A glutamate on the face of a helix sits in the middle of today's site, where our nanobody's binding loops converge on it. It belongs to our target, an ACT domain-containing protein from Oscillibacter sp.

Here is the target: MVQPFNNMRSGRIITFYSLLKDKPGVLSTVLSLFAASGANILTINQSIPTNGCAAVTISAETSDMTVALDEMVERIISEREIIKFEILAG

And here is the starting nanobody: EVQLVESGGGLVQTGDSLRLSCAASGSILSNNPVAWFRQAPGKQRELVARVFSSGGTEYADFAKVRFTISRDTAKQTVYLQMSSLRPEDTAVYYCAVLLRGWKYWGQGTQVTVSS

Folding the sequences together gives this model.
């Protein structure tokens, strides 16, 4: 018998790459947008800032999101201090 | 190379309408998300309106009634139609496009609204 529950419990974990200006509050703004979109953040890895910018890798569970994945990405990159934001892996 | 050129700004009076244009080389304004931002003197740059890759739109609260963003893929141009302009709309208006994870900006166009 096929187990549909296993398929539904198979979450969609997406890894995002972000290049942020190194200013107070910028990362928290990104995390707030993940939360507002219903994405459940699993990991955050931030590099040491270089040239006034920091690279941040975020992994999130996306199966219960309330907006389309592309729409969340577009909302995040629209923030003033965000230089780059993209999906790396699903 | 990505090049965005805003145009259509100028000096107008309270109550006037103005249409800003954001033109790009190539086909980058067909499917990519585009947004208009503005920056008034002494203030931080703020979102005015955006069009998503899906074609959906979203507006800042101050813009919802008076401004309309639209896309003309044949002309590779995105417009911001501004109506009922007020002195507080005075700012440099910028367009930005999201392309392959990067955000690219135009040079800006000045809008000045006199009372």
């Amino acid at each position: 018998m096929v187990q549909p529950f296993n398929n539904m419990r198979s979450g969609r974990i997406i890894t995002f790459y972000s290049l942020l200006k190194d200013k107070p509050g910028v990362l928290s703004t990104v995390l707030s947008l993940f939360a507002a979109s219903g994405a459940n953040i699993l990991t955050i890895n931030q590099s040491i800032p270089t040239n006034g910018c920091a690279a941040v890798t975020i992994s999130a569970e996306t199966s219960d999101m309330t907006v389309a994945l592309d729409e969340m990405v577009e909302r995040i990159i629209s923030e003033r201090e965000i230089i780059k934001f993209e999906i790396l892996a699903g | 190379e990505v090049q965005l050129v805003e145009s259509g700004g100028g000096l107008v009076q309270t109550g006037d309408s103005l249409r800003l244009s954001c033109a790009a080389s190539g086909s980058i304004l067909s499917n990519n998300p585009v947004a208009w931002f503005r920056q008034a003197p002494g203030k931080q740059r703020e979102l005015v309106a955006r069009v998503f890759s899906s074609g959906g739109t979203e507006y800042a609260d101050f813009a919802k009634v008076r401004f309309t963003i639209s896309r003309d893929t044949a002309k590779q141009t995105v417009y911001l139609q501004m109506s009922s302009l007020r002195p507080e709309d005075t700012a440099v208006y910028y367009c930005a496009v999201l392309l392959r994870g990067w955000k690219y900006w135009g040079q800006g166009t000045q809008v000045t609204v006199s009372s």

We number each chain sequentially, without an antibody numbering scheme. Every structure here is modelled, and every outcome is a computed judgement of the interface, not a measurement.

That glutamate is E74, on the target helix that also carries E71, V73, R75, I77 and S78. A loop containing R80 leads from there into a strand, I83 to I87. The binder's CDR1 and CDR2 face the helix, its framework reaches S78 and R80, and CDR3 spans helix and strand. Each trial mutates the current lead, initially this starting design.

## Trial 1: L98Y and G101W

We begin in CDR3 with L98Y and G101W, and predicted binding is stronger. L98 rested against target E74 and I77. The tyrosine lies on V73 and I77 and hydrogen bonds to the target's F85 backbone. G101 offered only a backbone hydrogen bond to F85; tryptophan keeps it and spreads across target K84, F85, E86 and I87. Framework F37 also gains contact with target R80. Broader coverage probably helps, though we cannot divide the credit. Both mutations enter the current lead.

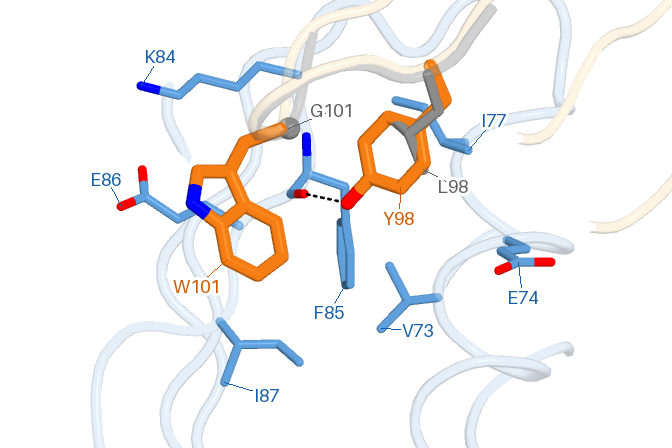
L98Y and G101W, with old side chains gray, new ones orange, and target residues including V73, I77 and F85 blue. Each close-up shows one of several predicted models, with close polar atoms joined by dashes; the text goes by what most predictions agree on, which may be fewer bonds.

## Trial 2: S53W

S53W, in CDR2, is expected to hurt. The serine hydrogen bonds to target E74 through both backbone and side chain. With tryptophan, the model cannot place the binder reliably. A bulky ring probably fits poorly where a small hydroxyl meets a carboxylate, and we keep serine.

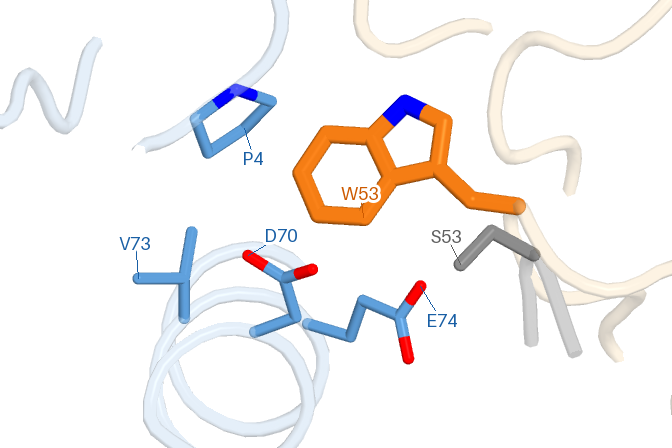
S53W with target P4, D70, V73 and E74.

## Trial 3: P33N

With P33N in CDR1, computed binding goes down sharply. Proline sits against target E74, whereas the asparagine variant has no dependable pose. This spot may prefer a nonpolar surface to an amide, so proline stays.

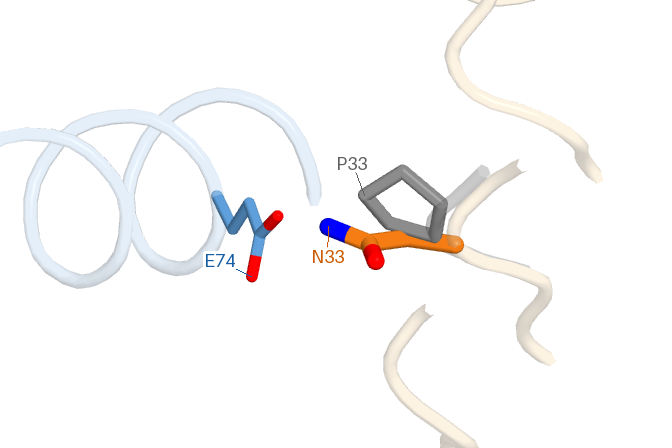
P33N beside target E74.

## Trial 4: R50L and W102F

Pair R50L in CDR2 with W102F in CDR3, and predicted binding is much weaker. R50 lies along target R75 and S78, hydrogen bonding to the R75 backbone and to S78. W102 covers target L19, I83 and K84. Leucine cannot make those bonds and phenylalanine offers a smaller ring, but with the pose now uncertain, either could be responsible. We take neither.

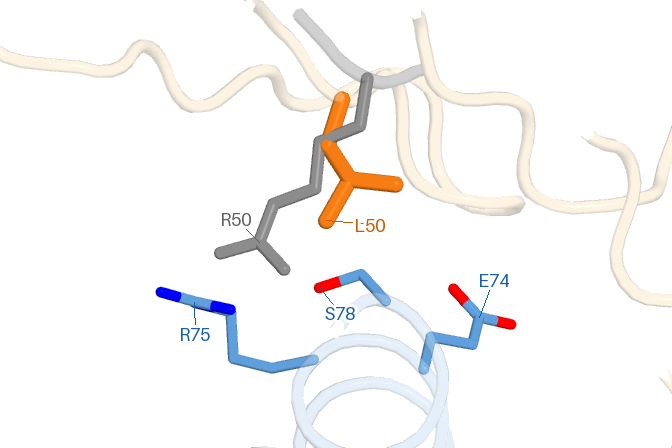
R50L with target E74, R75 and S78.

## Trial 5: W102V

For W102V, computed binding goes down. Where tryptophan reaches target L19, I83 and K84, valine makes no lasting contact, and framework R45 loses a backbone hydrogen bond to target R80. Valine seems too short for this largely hydrophobic patch. Tryptophan remains.

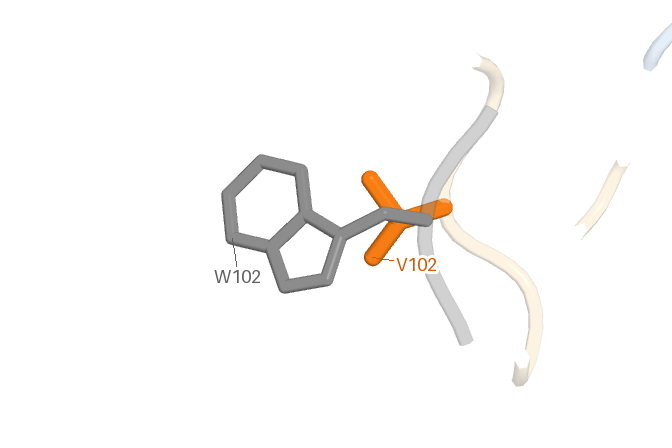
W102V, with the old binder laid onto the new pose and no target residue near enough to draw.

## Trial 6: K103E

K103E, a charge reversal in CDR3, is expected to hurt badly. The lysine leans on target I77 and hydrogen bonds to the backbone of I77, E79 and I82, while its own backbone pairs with I83. Backbone carbonyls at the end of a helix welcome a positive hydrogen bond donor. Glutamate would probably be repelled, and its variant finds no convincing pose. We retain lysine.

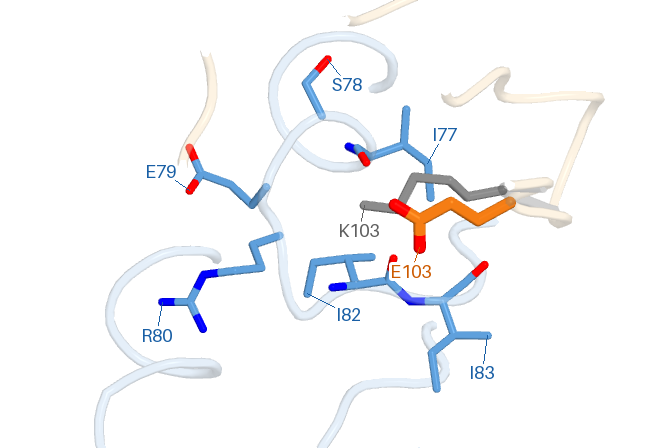
K103E laid onto the earlier design's pose, with target I77, E79, I82 and I83.

## Trial 7: Y98V

Predicted binding is weaker with Y98V. Valine still touches target I77 but gives up V73 and the hydrogen bond to the F85 backbone. Binder W101 picks up V73, apparently without making good the loss. Tyrosine's reach from helix to strand seems to matter, and it stays.

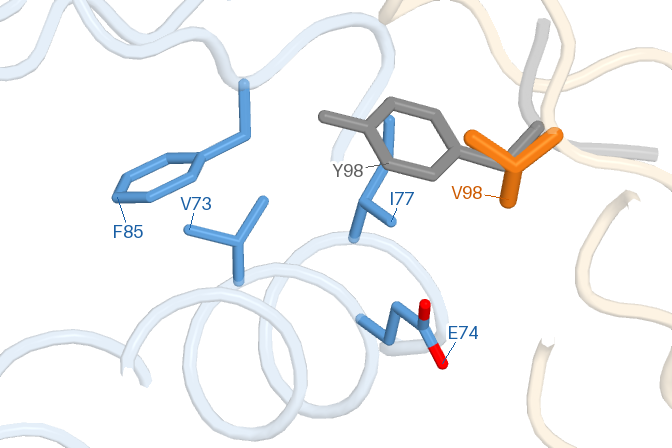
Y98V with target V73, E74, I77 and F85.

## Trial 8: Y98E

At the same position, Y98E sends computed binding far down. No reliable arrangement emerges to replace tyrosine's contacts with target V73, I77 and F85. A carboxylate is probably a poor match for hydrophobic side chains with target E74 nearby. The current lead is unchanged.

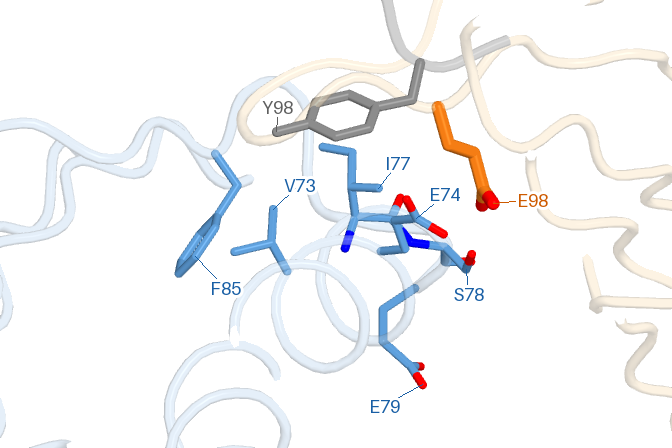
Y98E laid onto the earlier design's pose, with target V73, E74, I77 and F85.

## Trial 9: F52M

Back in CDR2, F52M is expected to help. In the current lead, phenylalanine lies against target E74 and R75; methionine lies against E71 and E74. A flexible chain may settle better on the glutamates' carbon stems, though the contacts alone do not explain the gain. M52 joins the current lead.

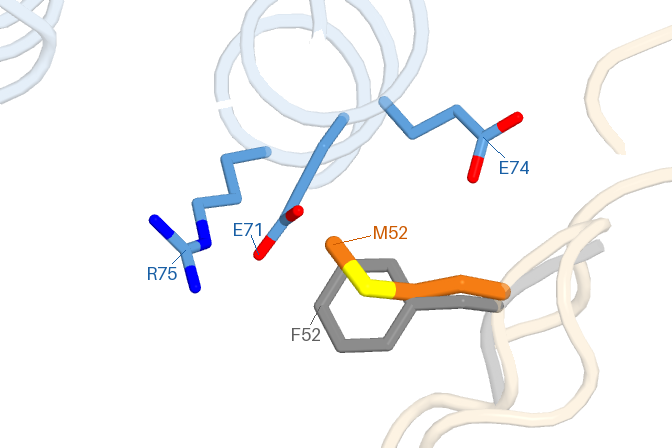
F52M with target E71, E74 and R75.

## Trial 10: R50Y

R50Y makes predicted binding much weaker, and the pose becomes uncertain. Arginine sits close to target R75, a like charge, yet also lies against it and hydrogen bonds to its backbone and to S78. A long, flexible donor may be worth that repulsion, and a rigid ring may not fit the same way. We keep arginine.

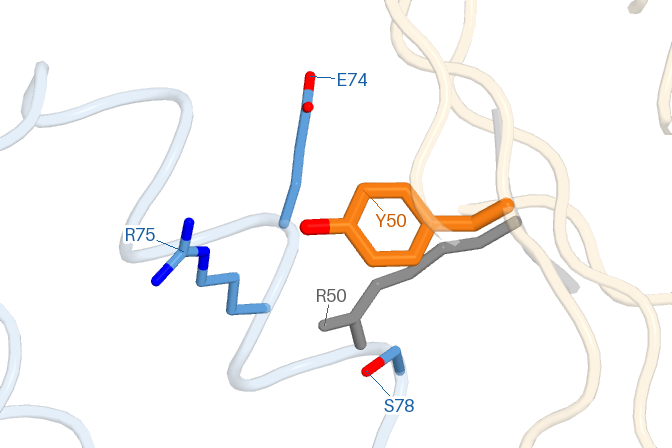
R50Y with target E74, R75 and S78.

## Trial 11: W102L

Computed binding drops steeply with W102L. Tryptophan's contacts with target L19, I83 and K84 give way to an unresolved pose. As with valine, being hydrophobic seems insufficient without the broad ring, although the contacts do not tell us why leucine fares worse. W102 stays.

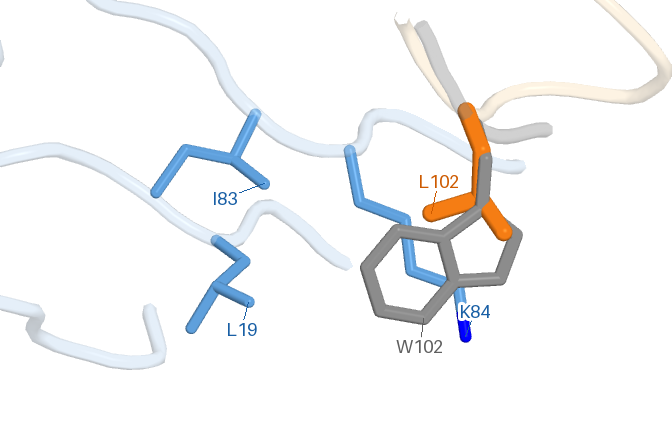
W102L with target L19, I83 and K84.

## Trial 12: P33F

Now take P33F: predicted binding is much stronger. Proline touched only target E74, while phenylalanine extends along the helix over E74, I77 and S78. Binder Y98 gains contact with E74 too, although binder R50 loses its hydrogen bond to the target's R75 backbone. The ring plausibly fills space that proline left open, supplying nonpolar surface that asparagine could not. F33 enters the current lead.

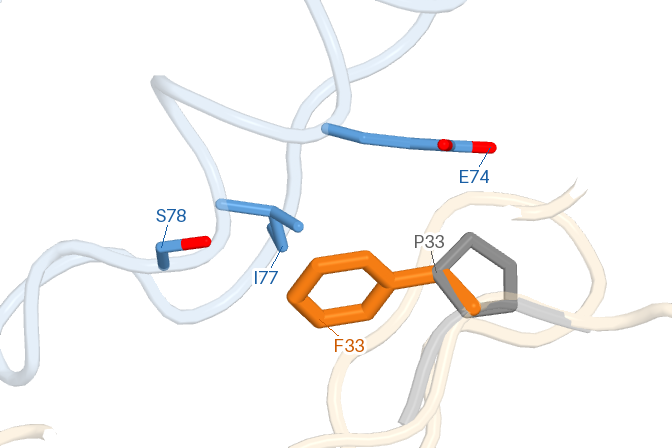
P33F with target E74, I77 and S78.

## Trial 13: S53T and Y98P

Together, S53T and Y98P are expected to hurt greatly, and the model settles on no clear pose. Threonine retains a hydroxyl that might serve target E74, but adds a branch. Proline removes the ring lying on target V73, E74 and I77, along with its bond to F85, and constrains the backbone. Earlier trials make proline a suspect, but this pair cannot clear threonine. Both are dropped.

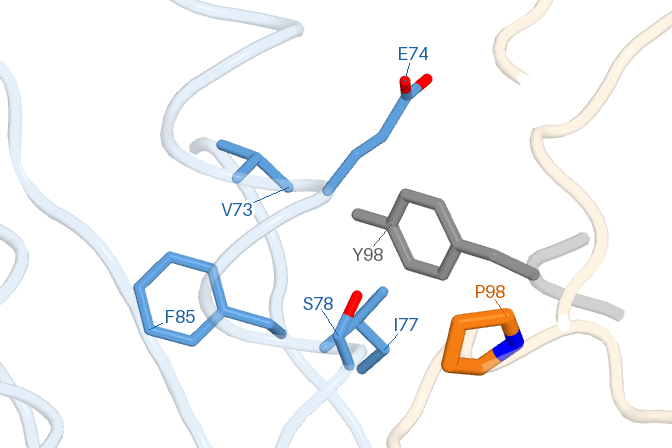
Y98P laid onto the earlier design's pose, with target V73, E74, I77 and F85.

## Trial 14: W101I

With W101I, predicted binding is far weaker. Tryptophan covers the target strand from K84 to I87 and pairs with the F85 backbone; the isoleucine variant cannot be positioned with confidence. A compact, branched side chain probably cannot replace that flat surface. We hold on to tryptophan.

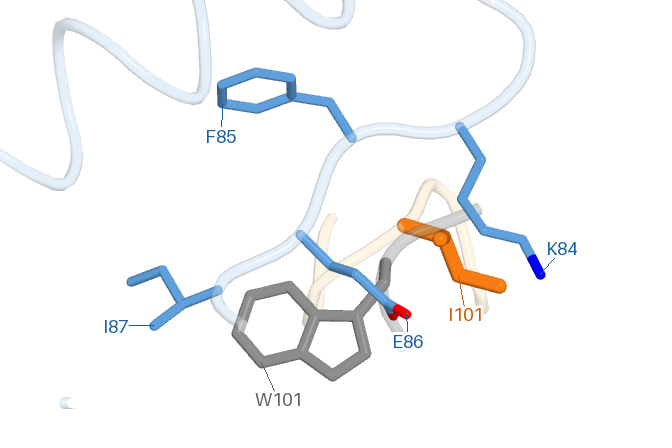
W101I with target K84, F85, E86 and I87.

## Trial 15: S53G and E58L

Combining S53G and E58L in CDR2 takes computed binding down a long way. Glycine preserves the backbone hydrogen bond to target E74 but has no hydroxyl for the side-chain bond. E58 formed a salt bridge with target R75 while sitting near the like-charged E71; leucine engages neither. Binder Y98 also loses E74. Either mutation could contribute, and neither is kept.

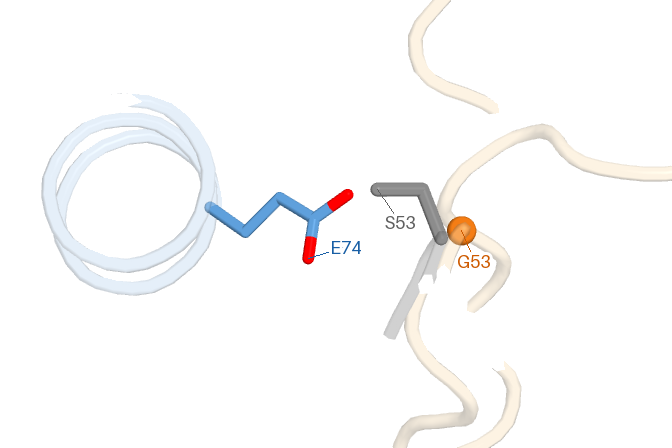
S53G beside target E74.

## Trial 16: F33Q and S53E

F33Q with S53E is expected to hurt severely, leaving no trustworthy pose. Glutamine replaces the ring on target E74, I77 and S78 with a polar chain. Glutamate puts a negative charge where serine donated a hydrogen bond to E74. Both look unfavorable, but we cannot separate them, and the current lead stands.

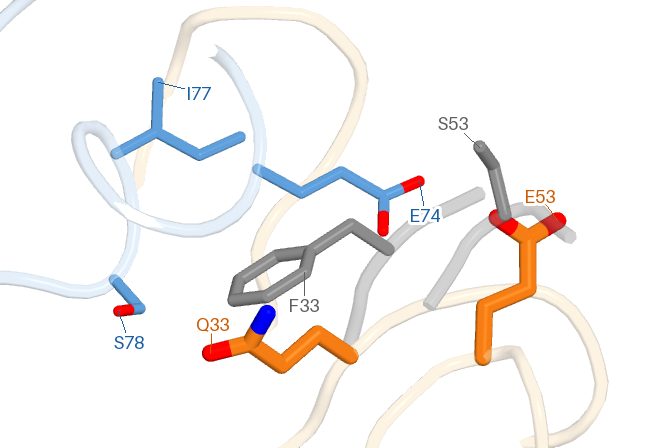
F33Q and S53E with target E74, I77 and S78.

## Trial 17: E58T

E58T leaves predicted binding about the same. The salt bridge to target R75 disappears, as does the closeness to E71, and threonine makes no persistent contact. Perhaps attraction and repulsion roughly cancelled. Binder Y98 again loses target E74. This points toward S53G as the problem in trial 15, though leucine is not threonine. With nothing gained, E58 stays.

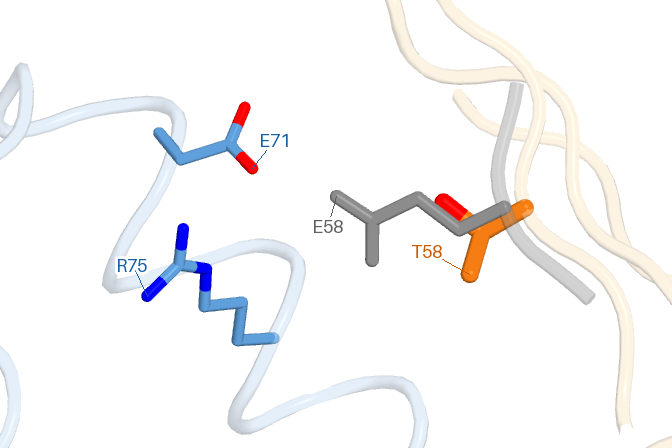
E58T with target E71 and R75.

## Trial 18: F33N

Under F33N, computed binding falls sharply. Phenylalanine's coverage of target E74, I77 and S78 is replaced by an uncertain pose. Asparagine has now fared poorly against both proline and phenylalanine, supporting a preference for nonpolar contact here. We keep F33.

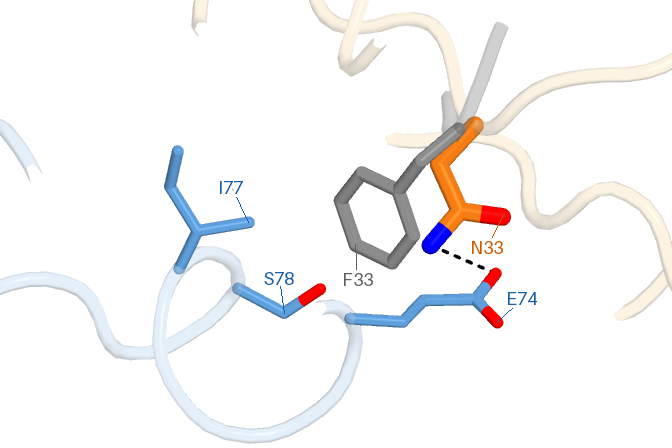
F33N with target E74, I77 and S78.

## What this target wants

The best design overall comes from trial 12 and carries P33F, F52M, L98Y and G101W. Its modelled interface is confident, and its predicted binding is much stronger than the start's.

Here is its sequence: EVQLVESGGGLVQTGDSLRLSCAASGSILSNNFVAWFRQAPGKQRELVARVMSSGGTEYADFAKVRFTISRDTAKQTVYLQMSSLRPEDTAVYYCAVYLRWWKYWGQGTQVTVSS

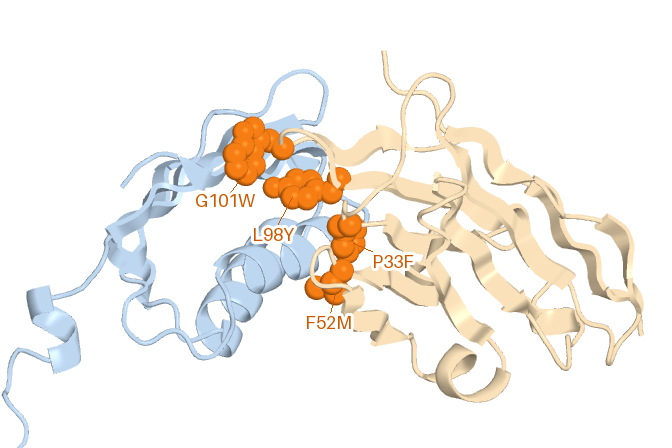
The final complex, with the target pale blue, the binder pale orange, and side chains that differ from the start as orange spheres.

The predictions favor broad aromatic side chains across helix and strand. Binder F33 covers target E74, I77 and S78, and Y98 links V73 and I77 to the F85 backbone. W101 lies along target K84 to I87, while W102 covers L19, I83 and K84. Rings are not favored everywhere: at binder position 52, methionine does better and ends up against target E71.

Around that core, the predictions favor well-placed hydrogen bond donors: small S53 for target E74, long R50 for S78, and positive K103 for the backbone at the helix's end. The salt bridge from binder E58 appears dispensable. The framework contacts with target S78 and R80 remain untested by mutation.

What the predictions tell us to avoid, on the binder, is asparagine at 33, large rings at 50 or 53, negative charge at 98 or 103, and smaller aliphatic side chains in place of the aromatics at 98, 101 and 102.